Shaping a minibinder for Synechocystis single-stranded DNA-binding protein

We start with a 75-residue minibinder, two helices and three strands, set against single-stranded DNA-binding protein from Synechocystis. Every structure and binding outcome here is computed, not measured.

The target: MNNFVLMATVIREPELRFTKENQTPVCEFLVEFPGIRDDSPKESLKVVGWGNLANTIKETYHPGDRLIIEGRLGMNMVERQEGFKEKRAELTASRISLLDSGNATAPGPLSPPLDEFEPVDANGGTDDIPF

The starting binder: SEEDREAARELLRLLRRSGGLMVTAYNESPGYLYTFRMRDGELYRRVEYIPDLEERRRAALRRAEEYMREYEAAQ

Computed backbone of the complex, before any changes:
């Protein structure tokens, strides 16, 4: 089981829908990451919430909101224009909070020194992946 | 699972293109917490051993909050 925590900005209004079989609420929205380069294609990640969280997302978050999202990452097949299919990562959220709520109790963050970090090989050694 | 590994690789690809995102990741077992961040166009990783699952989850959230404040302060 994987668990990811990331920050992102909402770029489209969350869309609430209900499954046909069980009428389970599902809310989907797109986020983008901070620090996107000027000359790179924009990248987005689909975030999905289920049940009570789906309702909360629809009511609470709007484009421009900066979030910390905890969830599980999975791959989903999506169709492109010409019917071409592509696998894309999708985050199923378990918890979401607003980053600019102002609830910080400590002065600025104490990040570990960079020298405790190691570069990730572009080829990706197998041990670089947490799973 | 291999599906989880594939998803994580795709996320790391997205991180490399983003230029500023930080992600923490962990499993229920073993007790490692991974922190991934971009710096100067390169992706970096740190590994921490936190055997208690609830402590590991809270550390993951704390790392994200600390990074975000650092990132905003640098803007």
């Amino acid at each position: 089981m994987n668990n990811f925590v990331l920050m992102a900005t909402v770029i489209r209004e969350p869309e609430l829908r209900f499954t046909k079989e069980n009428q389970t609420p599902v809310c989907e929205f797109l986020v983008e990451f901070p620090g996107i380069r000027d000359d790179s294609p924009k990248e987005s990640l689909k975030v999905v919430g289920w049940g009570n969280l789906a309702n909360t997302i629809k009511e609470t978050y709007h484009p421009g909101d900066r979030l910390i999202i905890e969830g599980r990452l999975g791959m989903n097949m999506v169709e492109r224009q010409e019917g071409f299919k592509e696998k894309r990562a999708e985050l199923t959220a378990s918890r979401i909070s607003l980053l600019d709520s102002g609830n910080a109790t400590a002065p600025g963050p104490l990040s570990p020194p960079l020298d405790e970090f190691e570069p990730v090989d572009a080829n990706g050694g197998t041990d670089d992946i947490p799973f | 699972s291999e599906e989880d590994r594939e998803a994580a690789r795709e996320l790391l690809r997205l991180l490399r293109r983003s230029g500023g995102l930080m992600v923490t990741a962990y499993n229920e077992s073993p007790g490692y917490l991974y922190t991934f961040r971009m710096r100067d166009g390169e992706l970096y990783r740190r590994v921490e051993y936190i055997p208690d699952l609830e402590e590991r989850r809270r550390a993951a959230l704390r790392r994200a909050e600390e990074y975000m404040r650092e990132y905003e302060a640098a803007q």

The binder's first strand pairs with the target's backbone at Asn3 and Val5. Its first helix lies against target Phe4, Phe33, Leu73 and Met75, and its second against Val5, Met7 and Ile68. The target's acidic tail wraps over the binder's other strands, pairing with the third and ending at Phe131 beside the first helix. We compare each mutant with the incumbent, the best design so far.

1. L21Q, V23P, T24V and Y26H: a far worse binder, by prediction. Originally, binder Leu21 touches target Phe33, Val23 touches Phe4, and Thr24 and Tyr26 make the first strand's backbone pairing. The mutant has no reliable pose. Proline lacks a backbone NH and could distort that strand, but we cannot single it out.

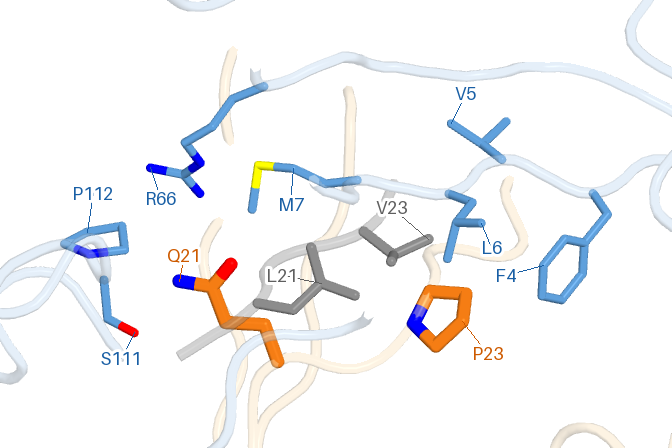
L21Q and V23P near target Phe4, Val5, Leu6 and Met7, with old side chains gray, new ones orange and target residues blue. The close-ups each come from a single predicted structure, whose polar contacts are dashed; some don't hold up in repeat predictions, and the text doesn't count them.

2. As for Y34R, the binder ends up with about the same predicted binding. This second-strand position trades packing on target Pro130 for a hydrogen bond to the backbone of Asp128, apparently an even exchange.

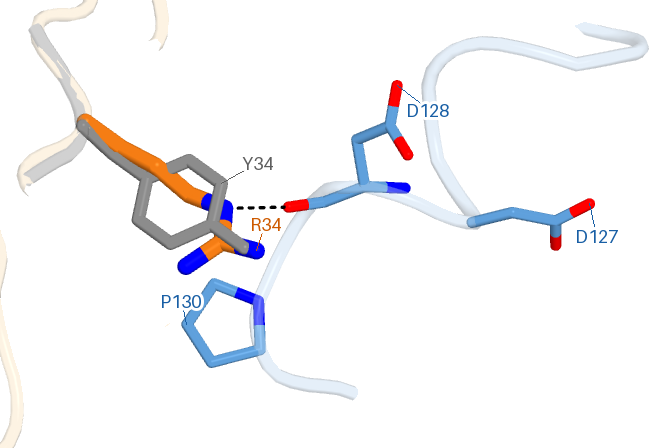
Y34R with target Asp127, Asp128 and Pro130.

3. When you put S18P, G20V, L43I and Y67F into the binder, predicted affinity falls. In the binder's first loop, Pro18 only grazes the target, as serine did, while Val20 gains target Phe33. Binder Ile43 keeps leucine's hold on Val120, but Phe67, in the second helix, loses tyrosine's contact with Met7. That loss or a stiffer loop might be responsible.

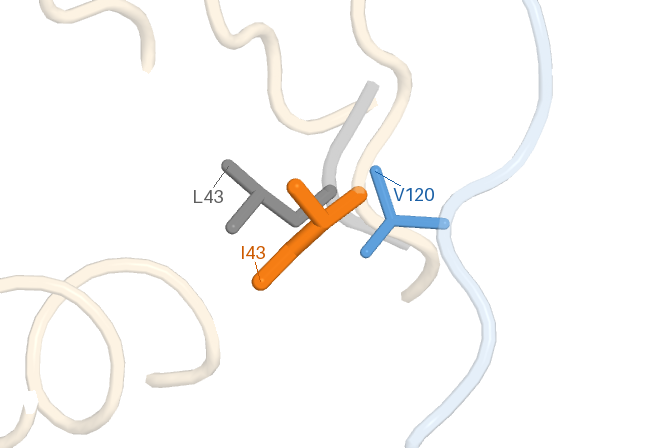
L43I with target Val120.

4. The mutant with T24F, R46K, L61R and M68F shows a predicted affinity gain and becomes the incumbent. Binder Phe24 keeps the backbone pairing with target Val5, and Lys46 keeps the salt bridge to Glu116 while losing Pro112. In the second helix, where leucine hardly reached, Arg61 packs on target Ile68, forms a salt bridge with Glu70 and hydrogen-bonds to Ser97. Binder Phe68 adds target Leu6 and Ile68 to methionine's Met7 and Leu99. Fuller coverage of the target's sheet is a plausible explanation, though no substitution is tested alone.

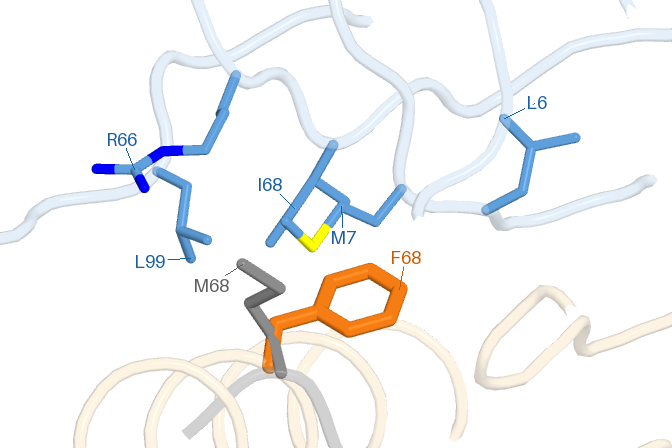
M68F with target Leu6, Met7, Arg66, Ile68 and Leu99.

5. With G19K and R57Y in place, predicted binding is about the same as the incumbent's. Binder Tyr57 removes a positive charge near target Arg95 and packs on Val5, Glu70 and Arg95. In the loop, Lys19 loses glycine's backbone bond to target Ile36 and brings a like charge near target Arg37. The effects may cancel, or both may be small.

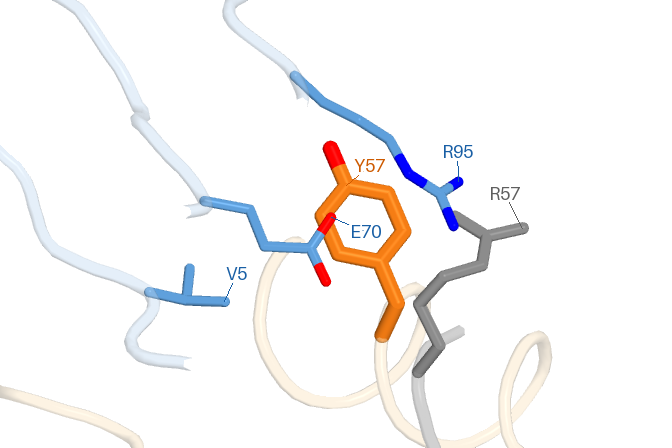
R57Y with target Val5, Glu70 and Arg95.

6. L11K with K46E seems to hurt predicted binding badly. Binder Leu11, in the first helix, sits among target Phe4, Leu6, Phe33 and Leu73. Lysine keeps only Leu73 of these, bonding to its backbone, and picks up Phe131. Binder Glu46 turns the salt bridge with target Glu116 into a repulsion. Either change could be costly, one putting charge in a greasy patch and the other facing acid with acid.

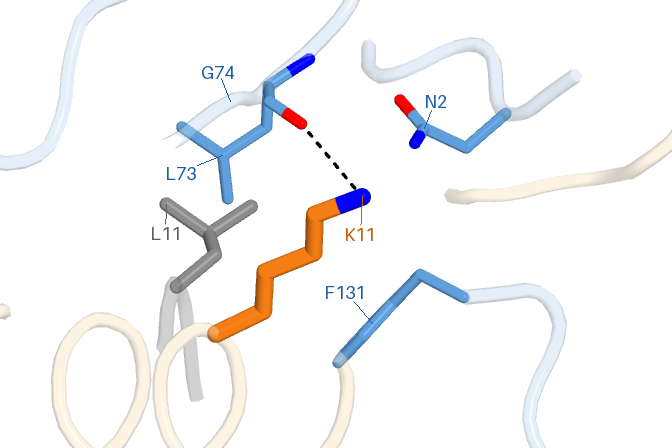
L11K with target Asn2, Leu73, Gly74 and Phe131, the old binder laid onto the new pose.

7. R17A, Y44L, E70I and A73K: no change in predicted binding. Binder Ala17 still touches target Glu43, without the salt bridge, and Leu44 covers Phe117, Glu118 and Pro119 as tyrosine did. Binder Ile70 gives up hydrogen bonds to target Ser111 and packs on Leu110 and Ser111, while Lys73 finds no lasting partner. The tail apparently does not need a ring at binder position 44.

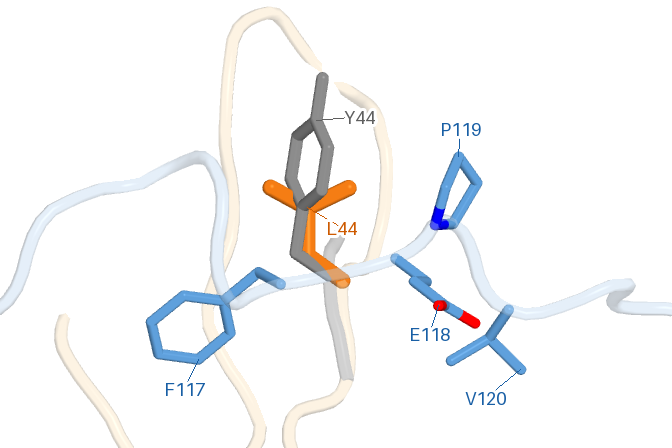
Y44L with target Phe117, Glu118, Pro119 and Val120.

8. As for R17K, the binder is expected to bind about as well as before. Lysine, late in the first helix, still packs on target Glu43 but forms no salt bridge. Like alanine, it suggests that this ion pair contributes little.

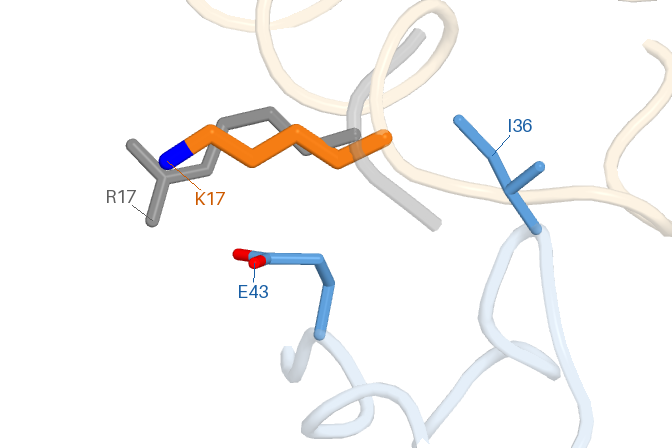
R17K with target Ile36 and Glu43.

9. When you put A25E, Y34Q, L43Y and A64E into the binder, predicted affinity falls sharply. In the incumbent, Ala25 rests on target Phe4, Tyr34 on Pro130 and Leu43 on Val120, while Ala64 lies near Val5 and Ile68. The mutant cannot be placed with confidence, so we can only suspect that glutamates suit those nonpolar surroundings poorly.

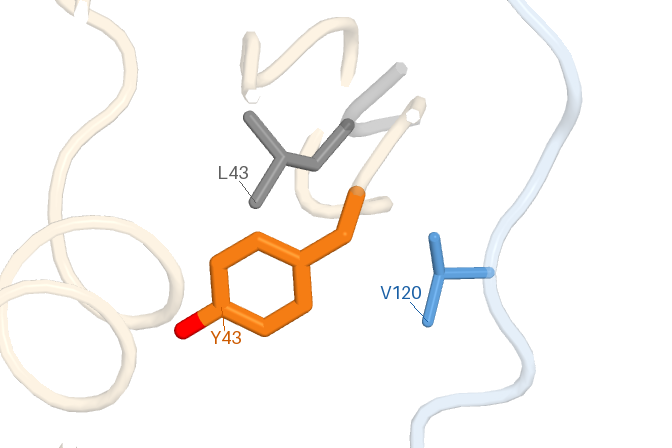
L43Y with target Val120.

10. The mutant with R16K and N27M comes out level in predicted affinity. Binder Arg16 only brushes the tail, and lysine makes no stable contact. After the first strand, Met27 packs on target Met1, replacing asparagine's contact with Phe131 and its bonds to the backbone of Met1 and Asn2. Those bonds look replaceable.

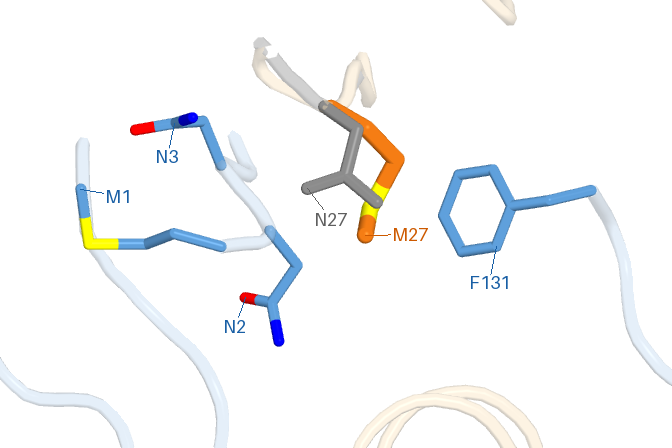
N27M with target Met1, Asn2, Asn3 and Phe131.

11. With A25V in place, modelled binding is about the same as the incumbent's. Valine keeps target Phe4 and adds Phe131. This first-strand position evidently has room for a slightly larger nonpolar group, without any reward for it.

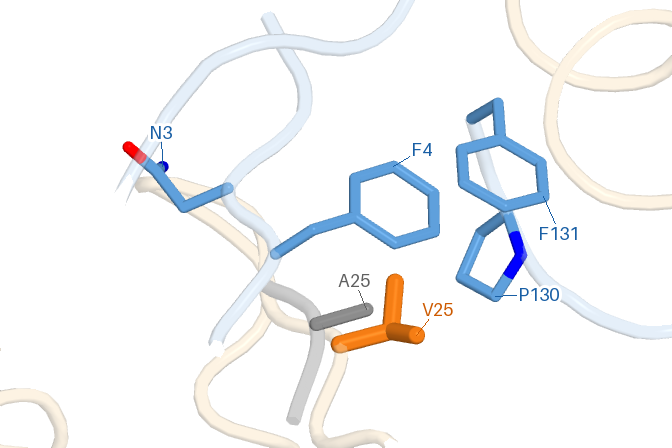
A25V with target Asn3, Phe4, Pro130 and Phe131.

12. D4N with R5M seems to help predicted binding, and we carry both forward. At the start of the first helix, Asn4 loses aspartate's hydrogen bond and packing with target Asn2. Binder Met5 settles on target Phe131, which arginine only skimmed in the incumbent. Nonpolar packing there may help, as may removing an acid near the acidic tail, but the two are not separated.

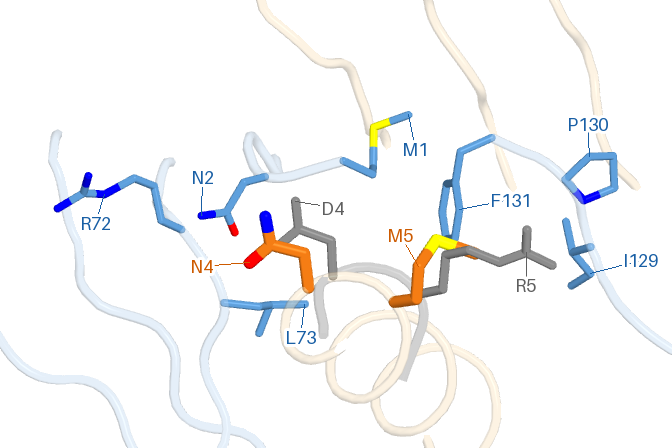
D4N and R5M with target Met1, Asn2, Ile129, Pro130 and Phe131.

13. A60N: a worse binder in the prediction. Binder Ala60, in the second helix, packs on target Val5, whereas asparagine scarcely contacts Asn3 or Val5. Nearby, binder Tyr26 loses a backbone hydrogen bond to target Asn3. A larger, polar group probably fits poorly beside the paired strands.

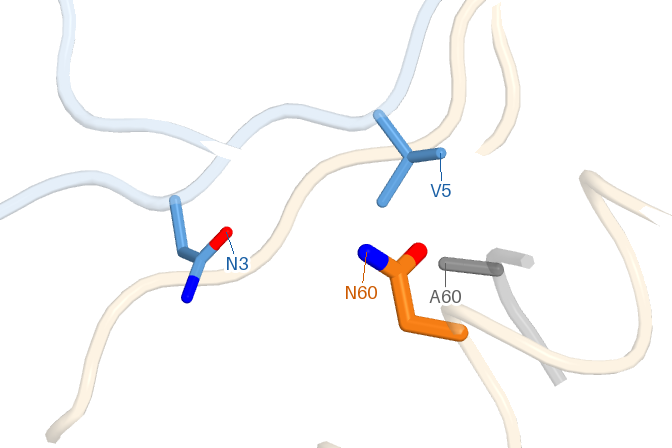
A60N with target Asn3 and Val5.

14. As for R57K, the binder ends up with much the same computed binding. Arginine, in the second helix, forms a salt bridge with target Glu70 but also lies against the like-charged Arg95. Lysine holds on to neither, so attraction and repulsion may have been roughly balanced.

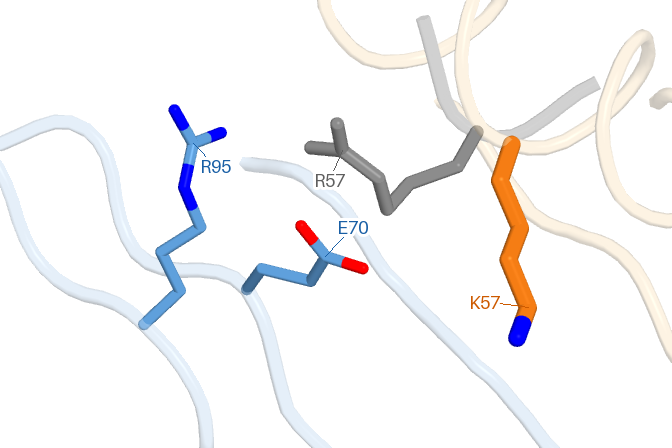
R57K with target Glu70 and Arg95.

15. When you put F24K and K46R into the binder, predicted affinity holds. Binder Lys24 pairs with target Val5 through its backbone, just as threonine and phenylalanine do, so the side chain seems secondary. Binder Arg46 keeps the salt bridge to target Glu116 and regains Pro112.

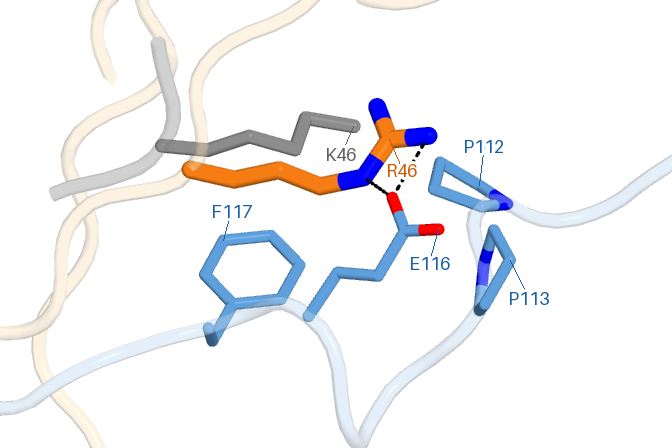
K46R with target Pro112, Pro113, Glu116 and Phe117.

16. The mutant with R39E and K46R also gives parity in predicted affinity. Binder Glu39, on the second strand, packs on target Leu114 as arginine did, despite the reversed charge. Binder Arg46 again pairs with target Glu116, suggesting that either positive side chain serves there.

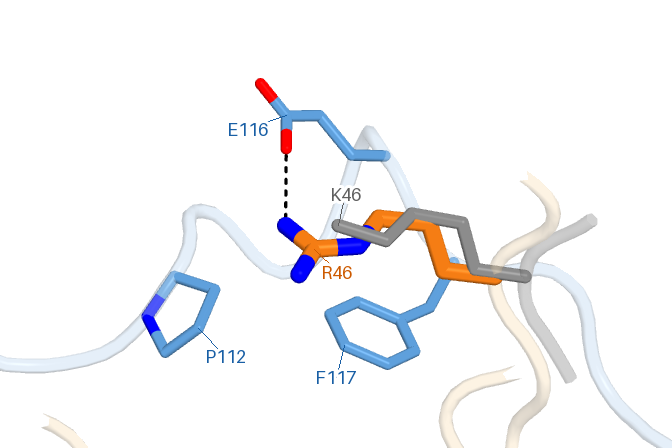
K46R with target Pro112, Glu116 and Phe117.

17. With F36Y in place, predicted binding matches the incumbent's. Phenylalanine, on the second strand, packs on target Ile129, while tyrosine only grazes Ile129, Pro130 and Phe131. The added hydroxyl finds no bonding partner on the target, and the looser contact carries no evident cost.

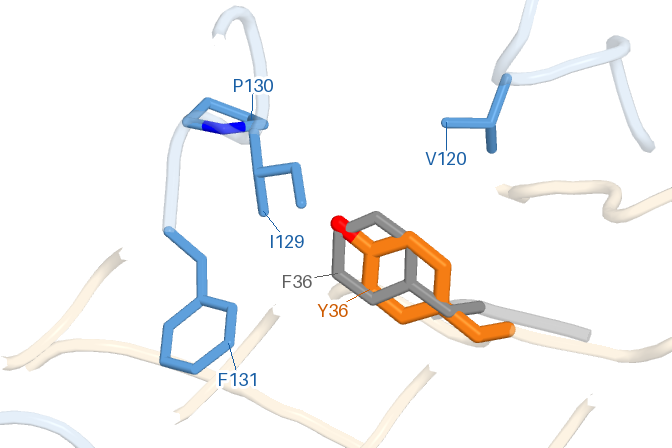
F36Y with target Val120, Ile129, Pro130 and Phe131.

18. T35W seems not to matter for predicted binding. Tryptophan, on the same strand, keeps threonine's contact with target Phe117 and reaches Pro112. The contacts do not explain why this extra packing brings nothing.

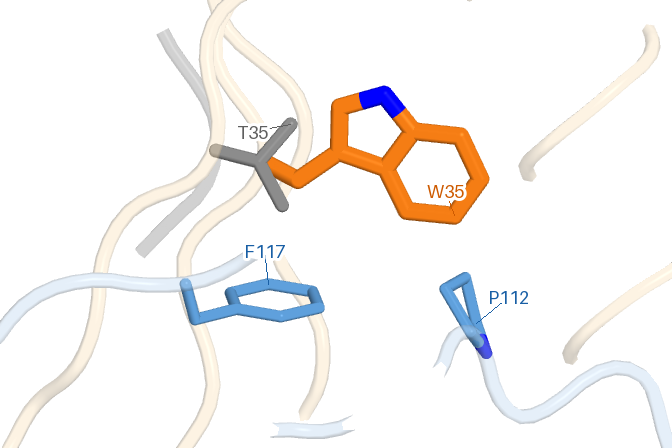
T35W with target Pro112 and Phe117.

19. E10F: a better binder by prediction, and the new incumbent. Glutamate, in the first helix, touches only target Ala89, whereas phenylalanine packs on Leu45, Leu73 and Ala89. Replacing a charge with a ring probably suits this hydrophobic patch, even though the neighbouring binder Leu11 loses target Leu6 and Phe33.

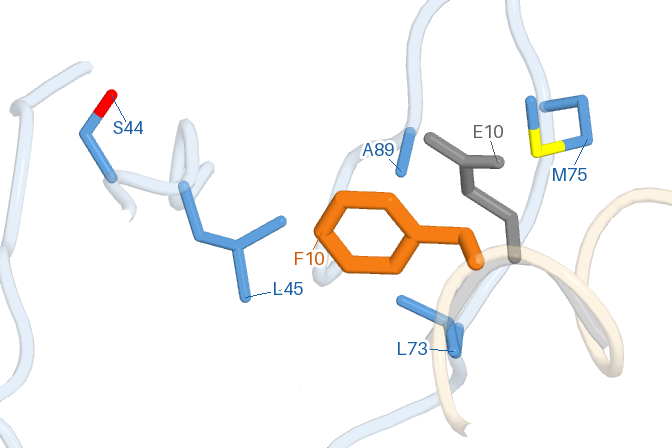
E10F with target Ser44, Leu45, Leu73, Met75 and Ala89.

That mutant is the best overall. It carries D4N, R5M, E10F, T24F, R46K, L61R and M68F, has a confidently modelled interface, and is predicted to bind far better than the starting design.

The final binder: SEENMEAARFLLRLLRRSGGLMVFAYNESPGYLYTFRMRDGELYRKVEYIPDLEERRRAARRRAEEYFREYEAAQ

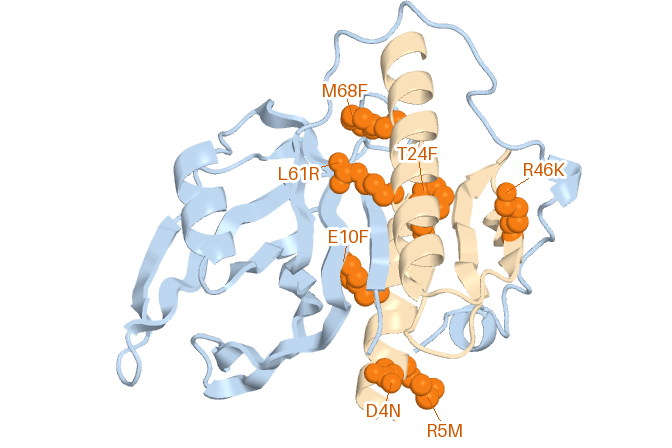
The whole final complex, with the target pale blue, the binder pale orange and side chains that differ from the start as orange spheres.

So what does this target want? The predictions favor nonpolar coverage of its sheet, around intact backbone pairing from binder positions 24 and 26 to target Val5 and Asn3. The clearest single gain is phenylalanine at binder position 10, against target Leu45, Leu73 and Ala89. They also favor leucine at binder 11 and small nonpolar side chains at 25 and 60. With credit shared among substitutions, they support binder Arg61 near target Glu70 and Ser97, Phe68 over Met7 and Leu99, and Asn4 and Met5 near the tail's end.

Along the tail, the predictions favor keeping the third strand's pairing at binder 43 and 45, with lysine or arginine at 46 facing target Glu116. Binder positions 17, 34, 35 and 57 tolerate change. Asparagine at 60 is disfavored on its own. Proline in the first strand, charge at 11, 25 or 64, and an acid at 46 are also best avoided, though each appears only alongside other substitutions in a mutant predicted to bind far worse.